Scientist: How does a nanobody grip a site where hydrophobic side chains and exposed backbone lie between charged groups? That is the problem posed by this bacterial HAD-superfamily hydrolase, subfamily IA, variant 3.

The target sequence is: MKLVERPKAVFWDIDGTLITTEGLHFEVIRDWCAGHGYLLTEEANIELLGKTMPEKWAILQPRLPAGLTEDAFRADCACAYMAGLRADMMRPGPVAAVKRLHTLGVLQAAVSNGEAPVIEANLRVLGLWELMAFTVCGNDVACGKPAPDPYQEAARRAGLAPHECMAVEDSIVGVTSAVTGGLVTLAWPEADAGAPVELPGATLTLRDDADFPWAAFEA

The starting nanobody, numbered sequentially along the chain, is: QVQLQESGGGLVQAGESLRLSCAASGGTSSISELGWFRQAPGKEREFVASIALNRSYPYAMDFVKGRFTISRDNSKNTLYLQMNSLKPEDTAVYYCAAIVGDRFDTDEDAYDYWGQGTQVTVSS

Colleague: Every structure and effect here is computed, and none is confirmed by experiment. At the start, the binder's CDR2 residues R55, Y57 and Y59 cover a patch around target L107, M132 and A133. In CDR3, F104 rests against target A133 and F134, T106 hydrogen-bonds to target backbone, and D105 and D107 form salt bridges with target R156.

Scientist: What does a mutant with A110Y and D112Q in CDR3 do?

Colleague: It ranks higher and becomes the best design so far. Binder A110 had no lasting contact, whereas the tyrosine lies against target R156. Position 112 stays off the target. Binder R103 also gains a salt bridge to target E153, though it nears the like-charged R156, and F104 leaves target A133. A ring against arginine plausibly helps, but neither swap is tested alone.

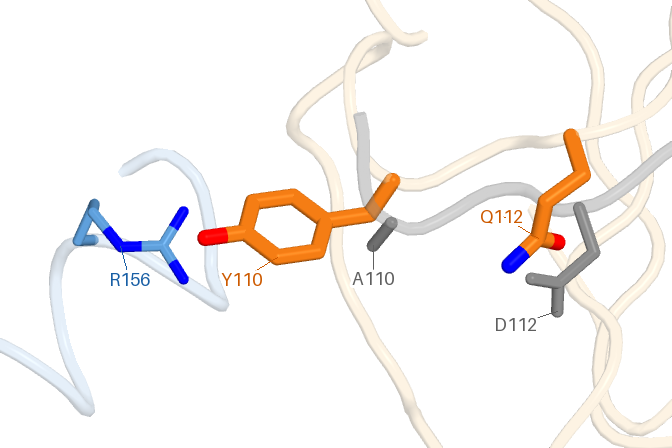
A110Y and D112Q near target R156, with old side chains gray, new ones orange and target residues blue. Only one of the repeated predictions is pictured each time, with dashes for its possible hydrogen bonds; the description keeps to bonds found in a majority of the models.

Scientist: Keeping those, what about A52T in CDR2 and Y111F in CDR3?

Colleague: The pair is predicted to be helpful and is carried forward. Neither original residue held a contact; T52 now grazes target A133, while F111 stays clear. Binder Y59 gains packing with target A158, and R55 settles against target W129, giving up E130 and a hydrogen bond to A133's backbone. The benefit may be indirect.

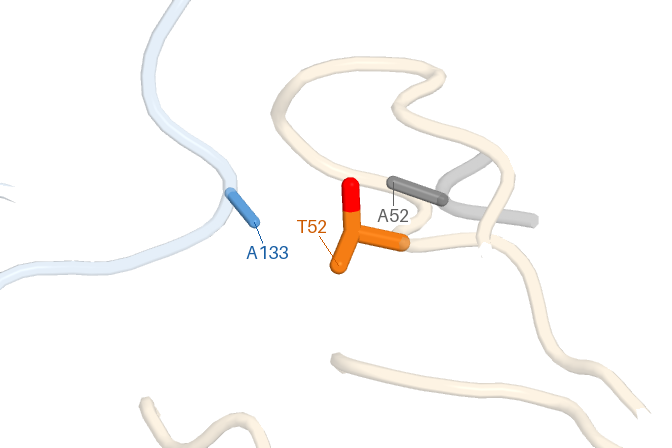
A52T beside target A133.

Scientist: And Y57G with Y59T, both in CDR2?

Colleague: That mutant is predicted to bind worse, so it is set aside. Binder Y57 covered target L107, L131, M132 and A133 and hydrogen-bonded to Q108's backbone; glycine offers only a backbone bond to target E130. Binder Y59 lay against target L107 and A158, bonding to the latter's backbone, while threonine just brushes L107. The nanobody shifts, and its D62 loses a salt bridge to target K8. Small residues probably leave this patch poorly covered.

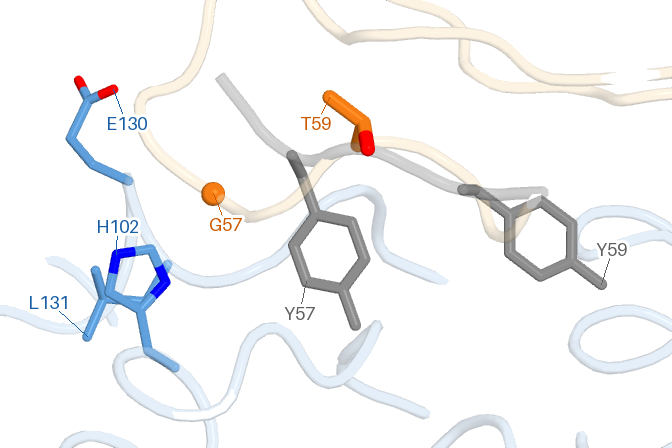
Y57G and Y59T with target H102, E130 and L131, the old binder overlaid on the new pose.

Scientist: How about Y59Q with T106H in CDR3?

Colleague: It ranks far lower than the best design so far. Q59 moves to target A133, and binder Y57 loses its hold on target L107, Q108 and M132. Binder T106 hydrogen-bonded to the backbone of target R157 and G159; histidine instead bonds to R156's backbone and leans on R157. Threonine's compact hydroxyl may suit that turn better, though either swap could be responsible.

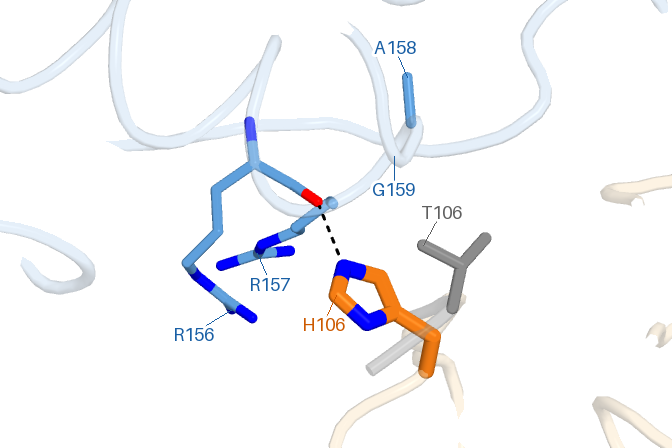
T106H with target R156, R157, A158 and G159.

Scientist: What happens with F104L and Y110G in CDR3?

Colleague: They are predicted to be very damaging. Binder F104 sat against target F134 and R157, and Y110 against target R156. The mutant cannot be placed reliably, so its contacts are unknown. Losing both rings may remove too much flat packing surface.

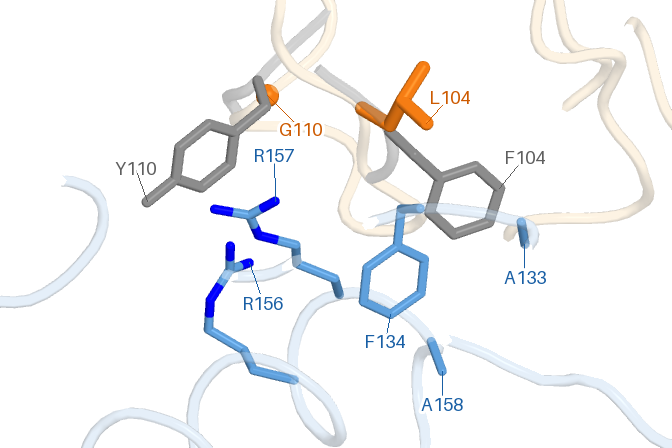
F104L and Y110G overlaid on the earlier pose, near target F134, R156 and R157.

Scientist: And R55I in CDR2 with F104M?

Colleague: This mutant ranks far lower, with no dependable placement. Binder R55 lay along target W129 and hydrogen-bonded to M132's backbone, which an isoleucine side chain cannot do. Methionine replaces the ring beside target F134 with a flexible chain. Either loss could matter.

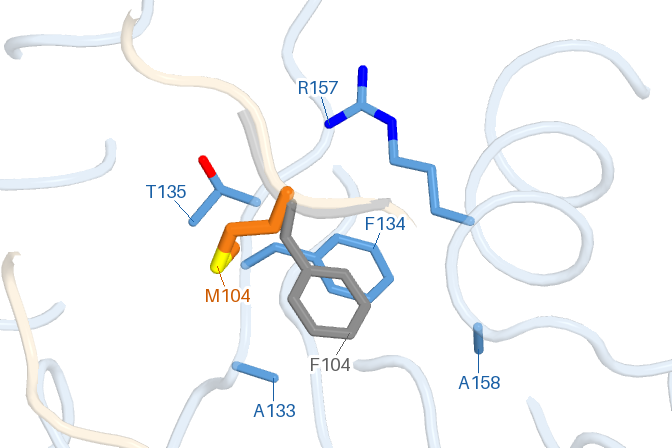
F104M overlaid on the earlier pose, near target A133, F134 and R157.

Scientist: What of L34M in CDR1, N54S in CDR2 and V100N in CDR3?

Colleague: Together they are predicted to be harmless, with no real gain, so the best design so far stands. None of these positions keeps contact with the target before or after, which may explain the tolerance.

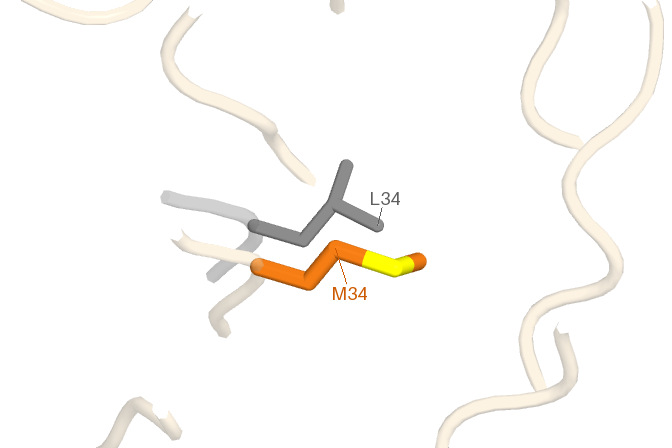
L34M, with no target residue close enough to draw.

Scientist: Suppose Y57G comes with R103K and Y110W in CDR3.

Colleague: The mutant ranks lower. Glycine loses the tyrosine's contacts around target L107 and M132, K103 lacks the arginine's salt bridge to target E153, and W110 only skims target R156. Binder S56 gains contact with target E130 and L131, apparently without compensating. Both Y57G mutants fall back, which suggests the ring matters without isolating it.

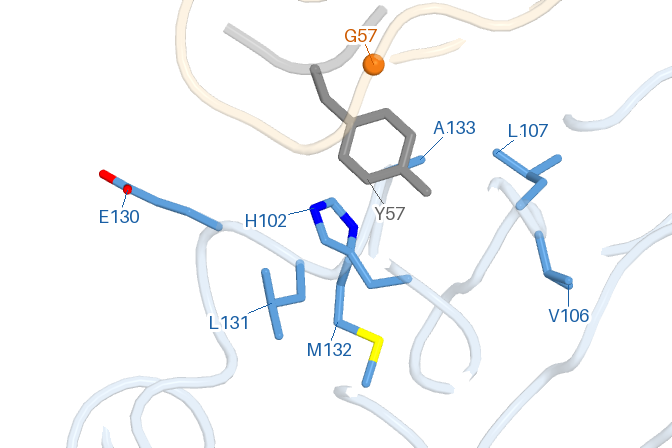
Y57G with target residues including L107, L131, M132 and A133.

Scientist: What about S32D and E33L in CDR1, along with N54S?

Colleague: That combination is predicted to be advantageous and becomes the best design so far. None of these residues, old or new, holds a target contact, although binder F104 regains target A133. The contacts do not really explain the gain, and N54S also appears in the earlier neutral mutant.

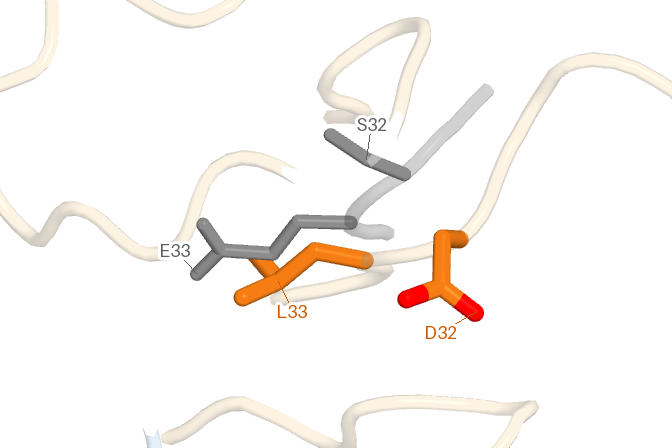
S32D and E33L, with no target residue close enough to draw.

Scientist: From that design, what do R103Y and D107N in CDR3 do?

Colleague: They are predicted to be tolerated, ranking about level, and are not kept. Y103 trades the salt bridge to target E153 for packing against target R157, shedding the arginine's unfavorable closeness to R156 and R157. N107 gives up its salt bridge and only brushes target R156. These charge pairs seem dispensable, at least when replaced together.

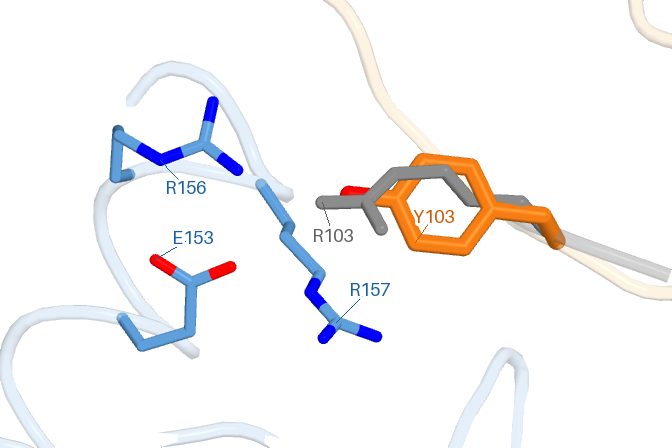
R103Y with target E153, R156 and R157.

Scientist: And Y59I with F104W?

Colleague: The pair is predicted to be harmful. I59 leaves target L107 and A158 for L131, M132 and A133, while binder Y57 loses target L107, Q108 and L131. W104 keeps target A133 and F134 but exchanges R157 for L107. Hydrophobic contact remains, so its arrangement appears to matter.

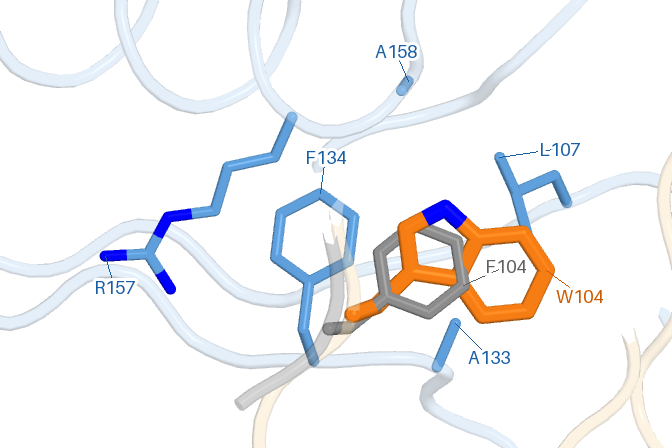
F104W with target L107, A133, F134, R157 and A158.

Scientist: How does F104M fare with Y110F?

Colleague: It is predicted to bind much worse. Binder F104 was nestled against target A133, F134 and R157, while Y110 by now only grazed target R156. Neither replacement holds a contact, the nanobody shifts, and its R55 loses a hydrogen bond to target W129's backbone. Position 104 had more to lose, making it the likelier cause.

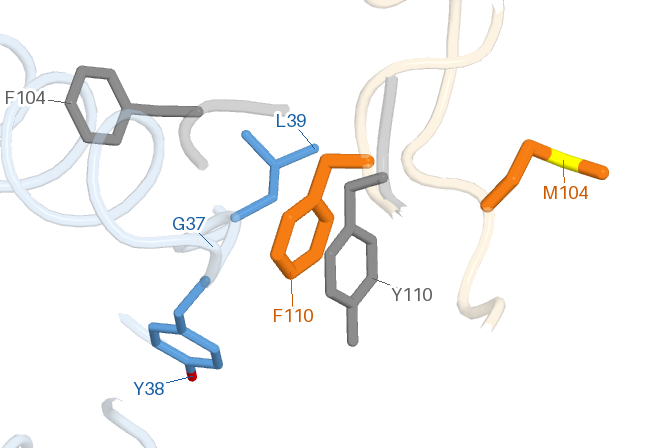
F104M and Y110F with target G37, Y38 and L39, the old binder overlaid on the new pose.

Scientist: What about F104Y with D105V in CDR3?

Colleague: The mutant ranks far lower and has no trustworthy modelled position. Tyrosine adds a hydroxyl to the ring that lay against target A133 and F134. Binder D105 paired with target R156 and rested on R157, despite nearby E153, and valine cannot form that salt bridge. An awkward hydroxyl or the missing charge could each contribute.

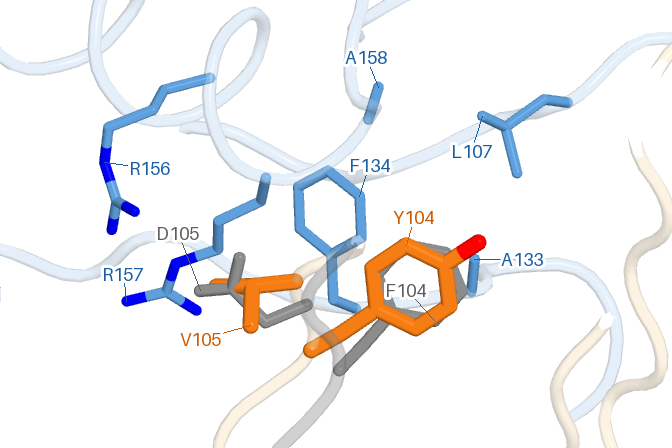
F104Y and D105V near target A133, F134, R156 and R157.

Scientist: And Y59L with D107W?

Colleague: These swaps are predicted to be highly damaging, leaving the placement uncertain. Leucine cannot supply the tyrosine's hydrogen bond to target A158's backbone. Tryptophan removes the salt bridge to target R156, but so does the tolerated mutant containing D107N, so its bulk or the change at 59 is more suspect.

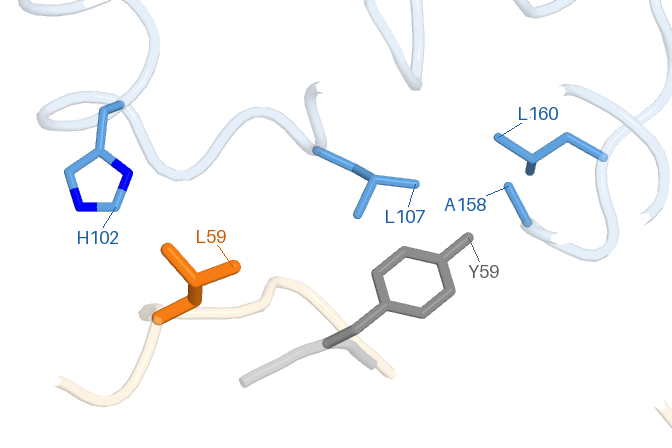
Y59L overlaid on the earlier pose, near target H102, L107, A158 and L160.

Scientist: What if Y59L accompanies R55K?

Colleague: It ranks far lower. Lysine keeps the arginine's hydrogen bonds to the backbone of target W129 and M132, but lies against E130 instead of W129. L59 moves from target L107 and A158 to L131, M132 and A133, and binder Y57 loses target L107, Q108 and M132. This resembles the rearrangement with Y59I, pointing toward position 59.

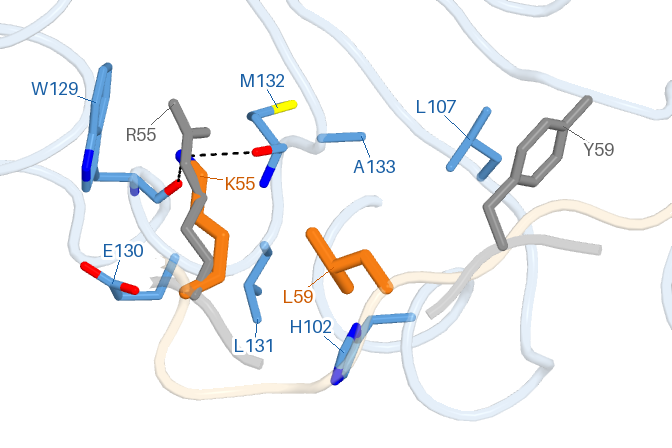
R55K and Y59L near target L107, W129, E130, L131, M132 and A133.

Scientist: How about Y57E, F104I and Y110I together?

Colleague: That mutant is predicted to bind far worse, and no reliable arrangement emerges. Glutamate would put a charge where binder Y57 covered hydrophobic target L107, L131 and M132. The isoleucines replace the ring against target F134 and the one grazing R156. Their separate effects cannot be distinguished.

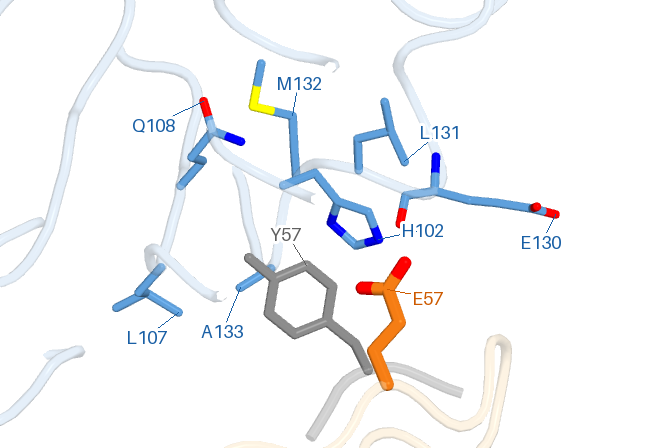
Y57E overlaid on the earlier pose, near target L107, Q108, L131 and M132.

Scientist: And Y59I with D105E?

Colleague: The pair is predicted to be very harmful. E105 keeps the salt bridge to target R156 and stays near E153, but loses the packing with R157. I59 again moves to target L131, M132 and A133, while binder Y57 loses target L107, Q108 and M132. Preserving the charge evidently does not make up for these changes.

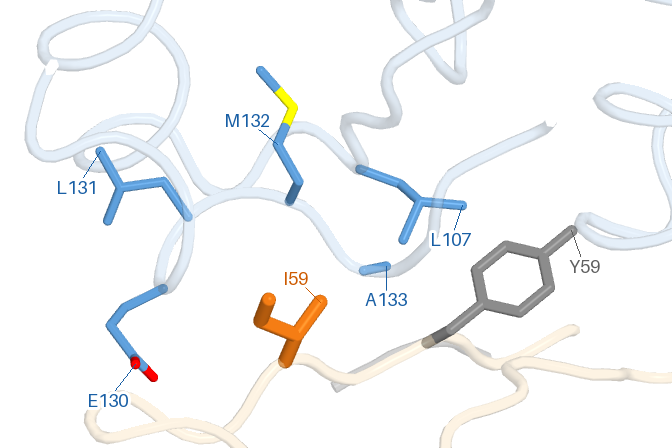
Y59I with target L107, E130, L131, M132 and A133, the old binder overlaid on the new pose.

Scientist: Which design comes out best overall?

Colleague: The one carrying S32D, E33L, A52T, N54S, A110Y, Y111F and D112Q. It ranks far higher than the start, with a confidently predicted interface.

Its sequence is: QVQLQESGGGLVQAGESLRLSCAASGGTSSIDLLGWFRQAPGKEREFVASITLSRSYPYAMDFVKGRFTISRDNSKNTLYLQMNSLKPEDTAVYYCAAIVGDRFDTDEDYFQYWGQGTQVTVSS

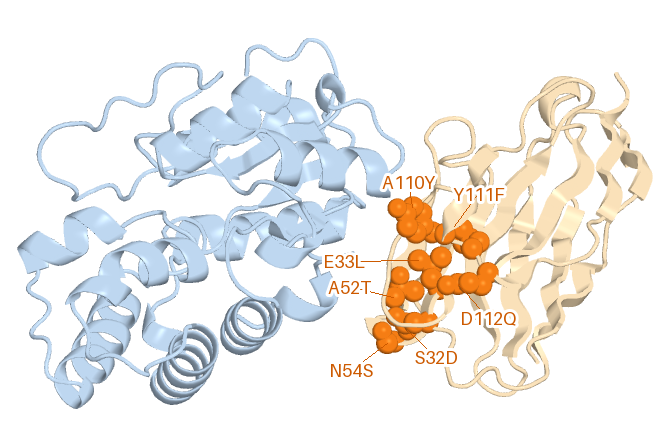
The final complex, with the target pale blue, the binder pale orange and side chains that differ from the start as orange spheres.

Scientist: So what does this target want from a binder?

Colleague: The predictions favor tyrosines at binder 57 and 59, whose rings cover the patch around target L107 while they hydrogen-bond to target backbone, and phenylalanine at 104 against target A133, F134 and R157. They also favor keeping arginine at 55 along target W129, threonine at 106 by the backbone of target R157 and G159, and aspartate at 105 facing target R156. Every mutant altering one of these ranks lower, though always with other swaps present.

Binder D62 pairs with target K8 but is untested, while the charges at binder 103 and 107 look negotiable. Gains come from the edges of the interface and beyond, including the pair that puts tyrosine at 110. The predictions argue against shrinking the central rings, making them aliphatic or charged, or assuming that a similar side chain will sit the same way.